Shaping a minibinder for a RelE/ParE family toxin

A tryptophan lies on a short strand near the start of our target, a type II toxin-antitoxin system RelE/ParE family toxin from Duganella vulcania. Together with the neighboring helices, it forms the site for a 76-residue minibinder. None of these binders has been made or assayed, so structures and outcomes alike are predictions.

Target: MIVRWSRAAEKSFGDTLRRIHQQDPGTSQLILQRVHRALAVLVIQPGVGTPIPGTHIRRFVIPRTGHYIDYRVVDGELLISKWMRQTRKRKN

Starting binder: EDFTVSDFREVLEILKDLIKNGKFPVSVEALKEIADILKKKISKSRSPDDPEFQGLVIILMQLQQLIDFLERERRQ

In silico complex, binder last:
């Protein structure tokens, strides 16, 4: 299955990698490797992501990156439409 | 340094469209040579503030995913 990124998702991912690289270049390379490995799984088993109710979109938390992607299968391709930081902190 | 992130992105999109339509216009070996060129450009652009650096890194990842896809298709 071919993978495509929306321009917004690709830009968001690039901005994240740049920000992390400025603090720790080794960490940015680990993030990239983990995303690459996660996408290799998703192209074989696209059903492992969590369905977002009321949509055709699934969400996958990429292990050990603190981020998730939103994606869907469109015309036999895996389209990534979002890259977002997973922020589960609830501030009072 | 004639090739930009935008140039590589355009080539990747064209290749993906061709492969989606059942055409395999390039060998896996040719794609690996392009990946080596990208790796060399990334090595030259070691500034963390250079937007081209992260763009090239992401393009390389996408090219490697395309190589992995084509290698899987060949085994069938």
């Amino acid at each position: 299955m071919i993978v495509r990124w929306s321009r917004a998702a690709e830009k968001s991912f690039g901005d994240t990698l740049r920000r992390i690289h400025q603090q720790d270049p080794g960490t940015s390379q680990l993030i990239l490797q983990r995303v690459h490995r996660a996408l290799a799984v998703l192209v074989i088993q696209p059903g492992v992501g969590t369905p977002i109710p009321g949509t055709h979109i699934r969400r996958f938390v990429i292990p050990r990156t603190g981020h998730y992607i939103d994606y869907r299968v469109v015309d036999g391709e895996l389209l990534i439409s979002k890259w977002m930081r997973q922020t589960r902190k609830r501030k009072n | 340094e004639d090739f930009t992130v935008s140039d590589f992105r355009e080539v990747l999109e064209i290749l993906k469209d061709l492969i989606k339509n059942g055409k395999f216009p390039v060998s896996v070996e040719a794609l690996k040579e392009i990946a080596d060129i990208l790796k060399k450009k990334i090595s030259k652009s070691r500034s963390p503030d250079d937007p081209e650096f992260q763009g090239l890194v992401i393009i390389l990842m996408q090219l490697q995913q395309l190589i992995d896809f084509l290698e899987r298709e060949r085994r069938q």

Each design is compared with the parent sequence, the best so far. Substitutions are always in the binder, and the toxin's residues are marked "target".

1. What do K16R, M61I and Q64E do? K16, in helix 1, touches target I2, V3 and R4. In helix 3, M61 nestles among target W5, F13, L32, V35 and H36, while Q64 grazes target H36. Result: The design is predicted to bind more weakly. E64 rests on target H36, but I61 loses target L32 and R16 sits near the like-charged target R4. Either may contribute.

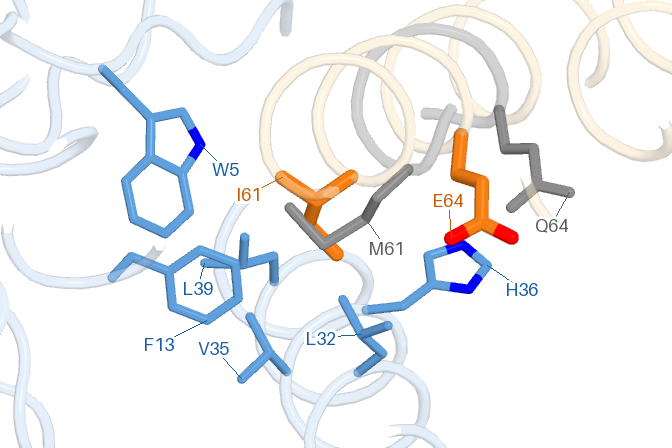
M61I and Q64E near target W5, F13 and H36, with old side chains gray, new ones orange and target residues blue. The close-ups each come from a single predicted structure, whose polar contacts are dashed; the text goes by what most predictions agree on, which may be fewer bonds.

2. How about R9Y, I58K, Q65N and R72V? R9 forms a salt bridge with target E10, I58 contacts target E10, F13 and L17, Q65 meets target H36 and L39, and R72 brushes target V43. Result: The modelled interface deteriorates sharply, leaving no reliable placement. Burying lysine's charge against a hydrophobic patch is one plausible cause.

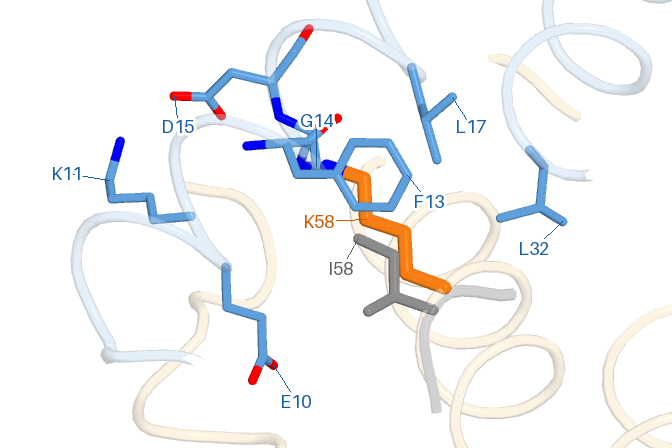
I58K, overlaid on the parent's pose, near target E10, F13 and L17.

3. What happens with R46D, Q65N and F69I? Loop residue R46 has no lasting contact, Q65 lies against target H36 and L39, and F69 covers target M1 and I2. Result: The modelled interface improves, and this becomes the parent sequence. N65 hydrogen-bonds to the backbone of target M1 and V3, I69 keeps its partners, and D46 stays free. The short amide may suit the strand's exposed edge, though it did not rescue design 2.

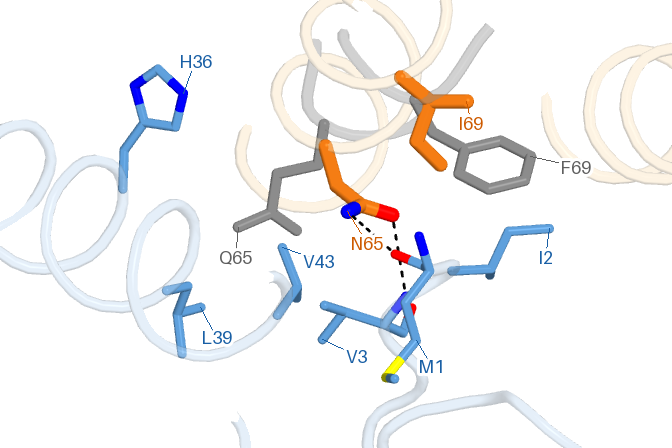
Q65N and F69I beside target M1, I2 and V3.

4. Next, what of F53L, Q64N and I69A, all in helix 3? F53 rests on target L17, R18 and H21, Q64 on target H36, and I69 on target M1 and I2. Result: Predicted binding is much weaker, with no trustworthy pose. All three side chains shrink, probably costing packing.

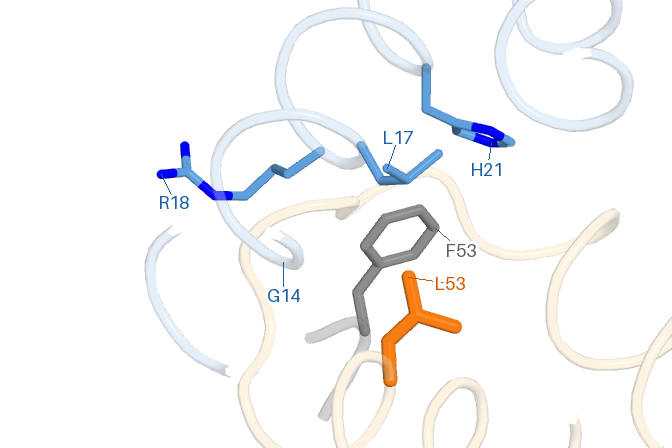
F53L, overlaid on the parent's pose, near target L17, R18 and H21.

5. Where do K16L, Q54K, V57F and N65F lead? K16 touches target I2, Q54 target G14, and V57 target F13 and L32, while N65 bonds to the target strand. Result: The modelled interface deteriorates severely, and the binder's position becomes uncertain. Phenylalanine cannot make asparagine's side-chain hydrogen bonds and may crowd position 57.

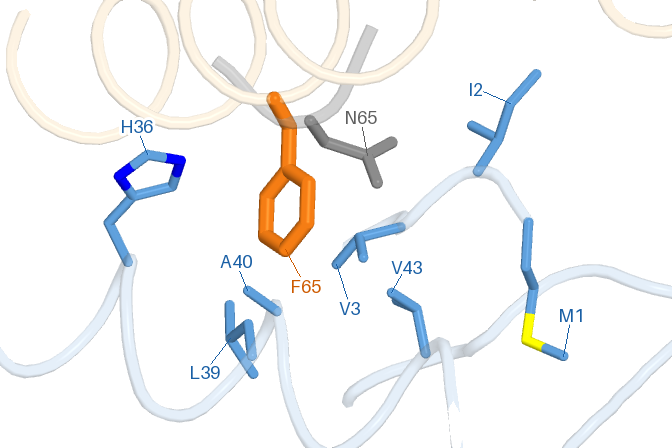
N65F near target M1, V3 and H36.

6. And R9K, K16I and P48K? R9 pairs with target E10, K16 meets target I2, and the loop's P48 leans on target R18 and Q22. Result: This design is predicted to bind far more weakly. No dependable pose explains why, although K48 might be repelled by target R18.

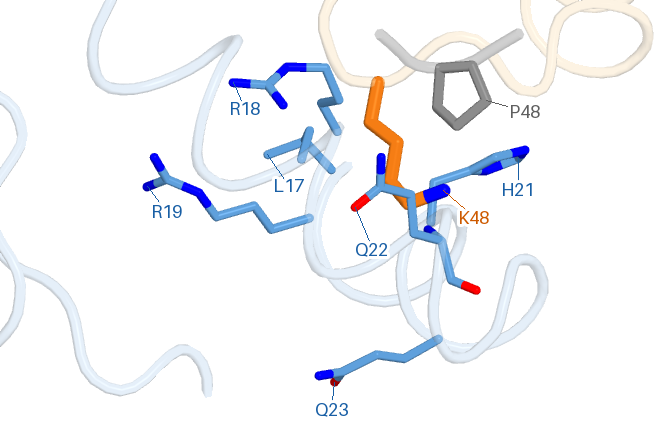
P48K, overlaid on the parent's pose, near target R18 and Q22.

7. What follows from R9Y, D49S and Q54T? R9 and D49 form salt bridges with target E10 and R18 respectively, D49 also bonds to target Q22, and Q54 touches target G14. Result: Predicted binding is about the same, so the parent stays. T54 keeps its contact, Y9 only skims its partner, and S49 lets go. Those salt bridges look dispensable.

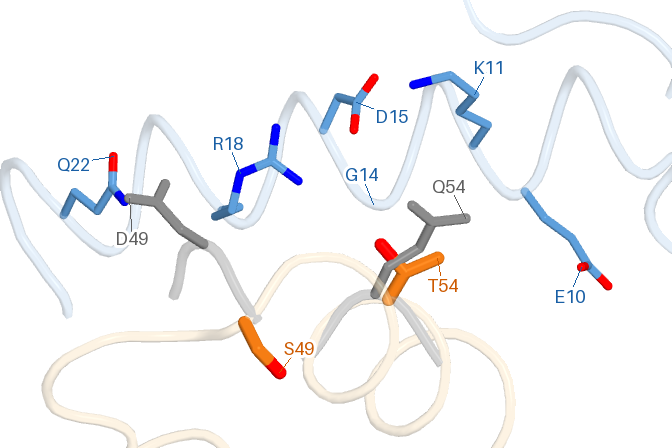
Q54T and D49S near target G14, R18 and Q22.

8. How do K20Q, I42V and M61F fare? K20 touches target I2 and pairs with target E77, I42 in helix 2 grazes target H21, Q29 and L32, and M61 fills the pocket beside target W5. Result: The modelled interface deteriorates greatly, with no credible pose. A rigid ring may overfill the pocket, and losing K20's charge could also matter.

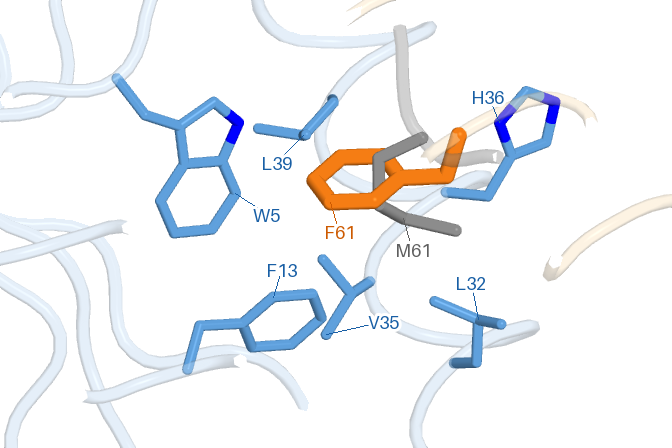
M61F among target W5, F13, L32 and V35.

9. What about S45L, Q54E, N65M and D68Y? S45's backbone bonds to target H21, Q54 touches target G14, N65 bonds to the target strand, and D68 to target H36. Result: Weaker binding is predicted. E54 pairs with target R18, M65 spreads across target V3, H36, L39, A40 and V43, and Y68 meets target H36 and A40. These gains apparently fail to repay the hydrogen bonds lost at 45, 65 and 68.

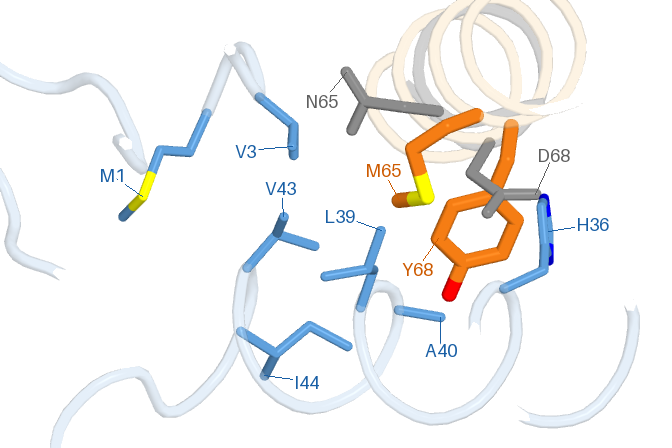
N65M and D68Y near target V3, H36 and A40.

10. What comes of P48A, Q54T and R74L? P48 contacts target R18 and Q22, Q54 contacts target G14, and R74 has no steady partner. Result: The design is predicted to bind more tightly and becomes the parent. A48 just brushes target Q22, T54 stays on target G14, and L74 is free. Elsewhere, D50's backbone bonds to target R18 and L66 reaches target I2. Removing proline may let the loop settle.

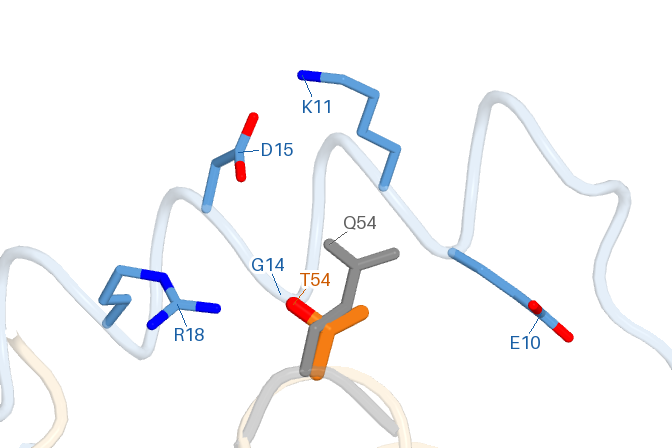
Q54T near target G14 and R18.

11. How does the binder take R9V, N65D and D68I? R9 grazes target E10, N65 bonds to the backbone of target M1 and V3, and D68 bonds to target H36. Result: The modelled interface deteriorates markedly, and the pose is unresolved. Aspartate lacks asparagine's hydrogen-bond donor and isoleucine's side chain is nonpolar, so both anchors are probably compromised.

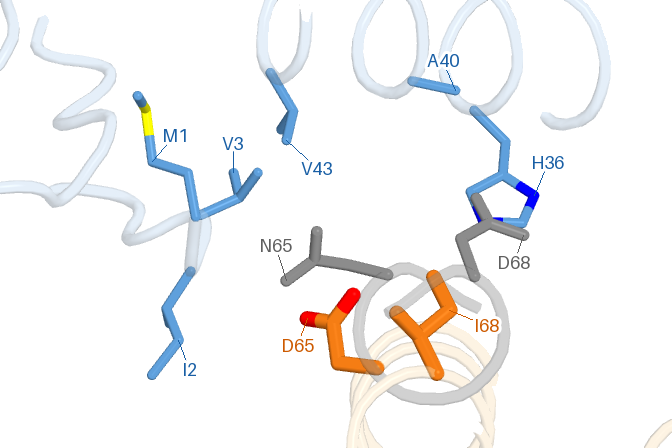
N65D and D68I near target M1, V3 and H36.

12. What do R9Q, V28L and S45A bring? R9 skims target E10, V28 in helix 2 has no stable contact, and S45 bonds to target H21 through its backbone. Result: Predicted binding hardly changes, and the parent stands. Q9 and L28 make no lasting contact, while A45 keeps the backbone bond, which needs no hydroxyl.

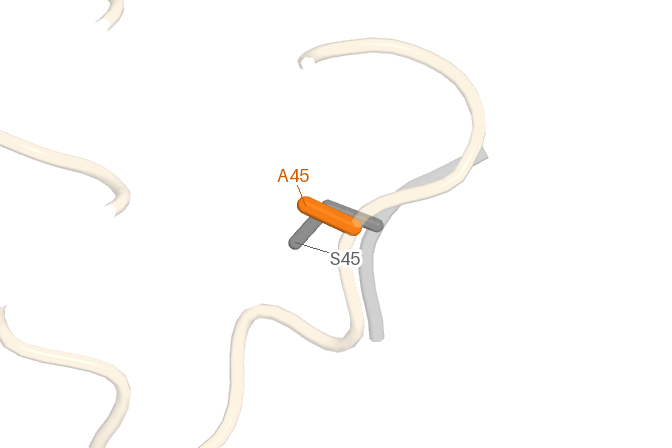
S45A, with no target residue close enough to draw.

13. What is the effect of D49S, M61L and R75A? D49 and R75 now lack steady partners, while M61 occupies the pocket beside target W5. Result: Tighter binding is predicted, giving a new parent. S49 and A75 stay free, and L61 keeps all of methionine's contacts, including the target L32 that isoleucine lost. Leucine may fill the space with less flexibility to give up, though its contribution is not isolated.

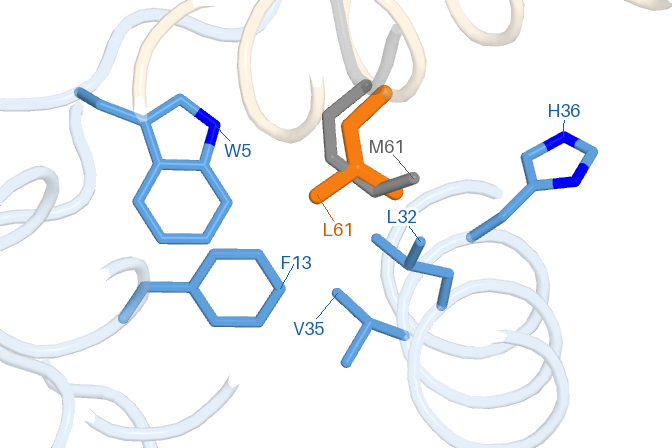
M61L among target W5, F13, L32, V35 and H36.

14. Where do I42V, I69W and R72E take us? I42's backbone bonds to target H21, I69 covers target M1 and I2, and R72 brushes target I44. Result: The design is predicted to bind much more weakly. V42 loses the bond, E72 loses contact, and both W69 and L66 lose target I2. Tryptophan's bulk may displace this end of the helix.

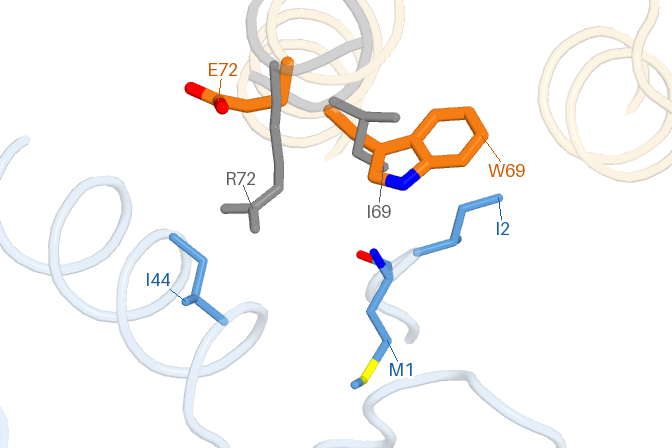
I69W and R72E near target M1, I2 and I44.

15. What about S6A, S27A, S43K and I59T? S43, in helix 2, lightly touches target H21, P25 and Q29, and the others have no steady contact. Result: The modelled interface improves, and all four substitutions carry forward. K43's backbone bonds to target H21, and K20 regains target I2. The other three stay uninvolved, so any benefit from them is presumably indirect.

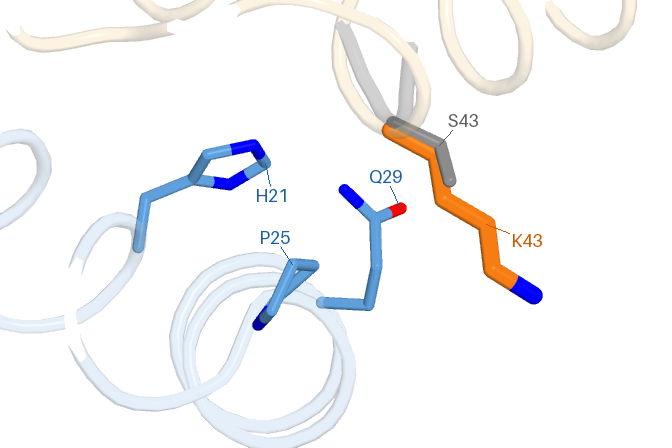
S43K near target H21, P25 and Q29.

16. How do E10K, V11K and S47K play out? The binder's E10 and V11, in helix 1, have no lasting partners, while S47 lies against target R18 and H21 and hydrogen-bonds to the former. Result: Predicted binding weakens greatly. None of the lysines holds a contact, and the bonds from S45 to target H21 and K20 to target E77 vanish. Lysine may fit the loop poorly, and added positive charge may repel this basic toxin.

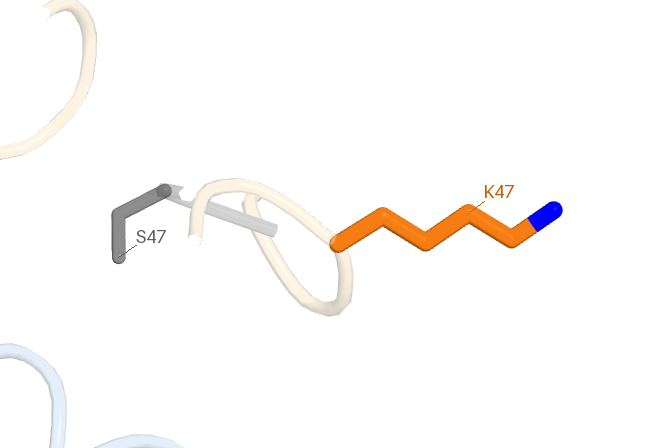
S47K, with the parent overlaid on the new pose and no target residue close enough to draw.

17. What happens with S47T, A48L, F53L and I69L? S47 bonds to target R18, A48 touches target Q22, F53 spans target L17, R18 and H21, and I69 covers target M1 and I2. Result: The modelled interface deteriorates substantially. L69 keeps its partners, but T47 disengages and L53 retains only target R18. The backbones of S45, L48 and S49 now bond to that arginine, suggesting a rearranged loop.

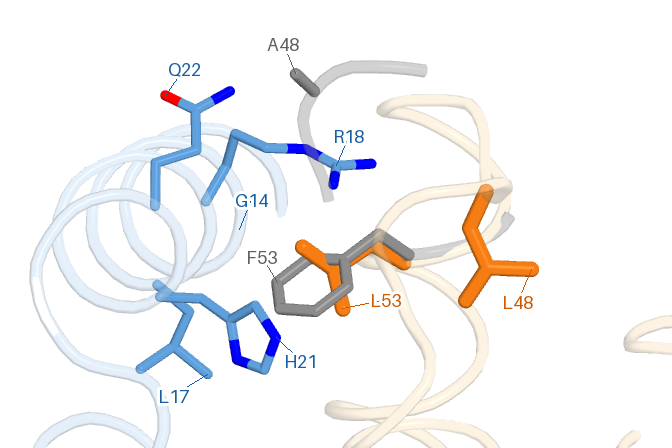
F53L and A48L near target L17, R18 and H21.

Design 15 is the best overall, predicted to bind far more tightly than the starting binder.

Final binder: EDFTVADFREVLEILKDLIKNGKFPVAVEALKEIADILKKKIKKSDSASDPEFTGLVITLLQLQNLIDILERELAQ

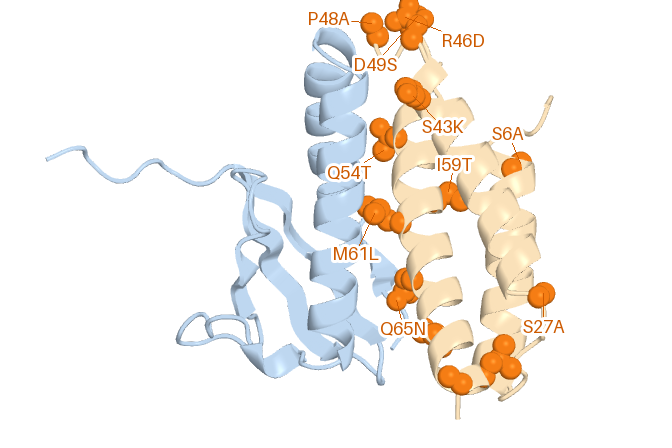
The final complex, with the target pale blue, the binder pale orange and side chains that differ from the start as orange spheres.

What does this target want? The predictions favor a hydrophobic face on helix 3, with V57, I58 and L61 against the patch around target W5, F13 and L32. F53 covers target L17, R18 and H21, while L66 and I69 meet target I2. Short polar side chains complete the helix: N65 bonds to the target strand and D68 to target H36.

They also favor small residues at 47 and 48, serine and alanine, with the backbone from helix 2 into the loop bonding to target H21 and R18. K20 supplies a salt bridge to target E77, whereas those from 9 and 49 seem optional.

Substitutions came in groups, so the warnings are tentative. The predictions disfavor lysine at 47, 48 or 58, phenylalanine at 57 or 61, isoleucine at 61, leucine at 53, alanine or tryptophan at 69, and giving up the hydrogen bonds at 65 and 68.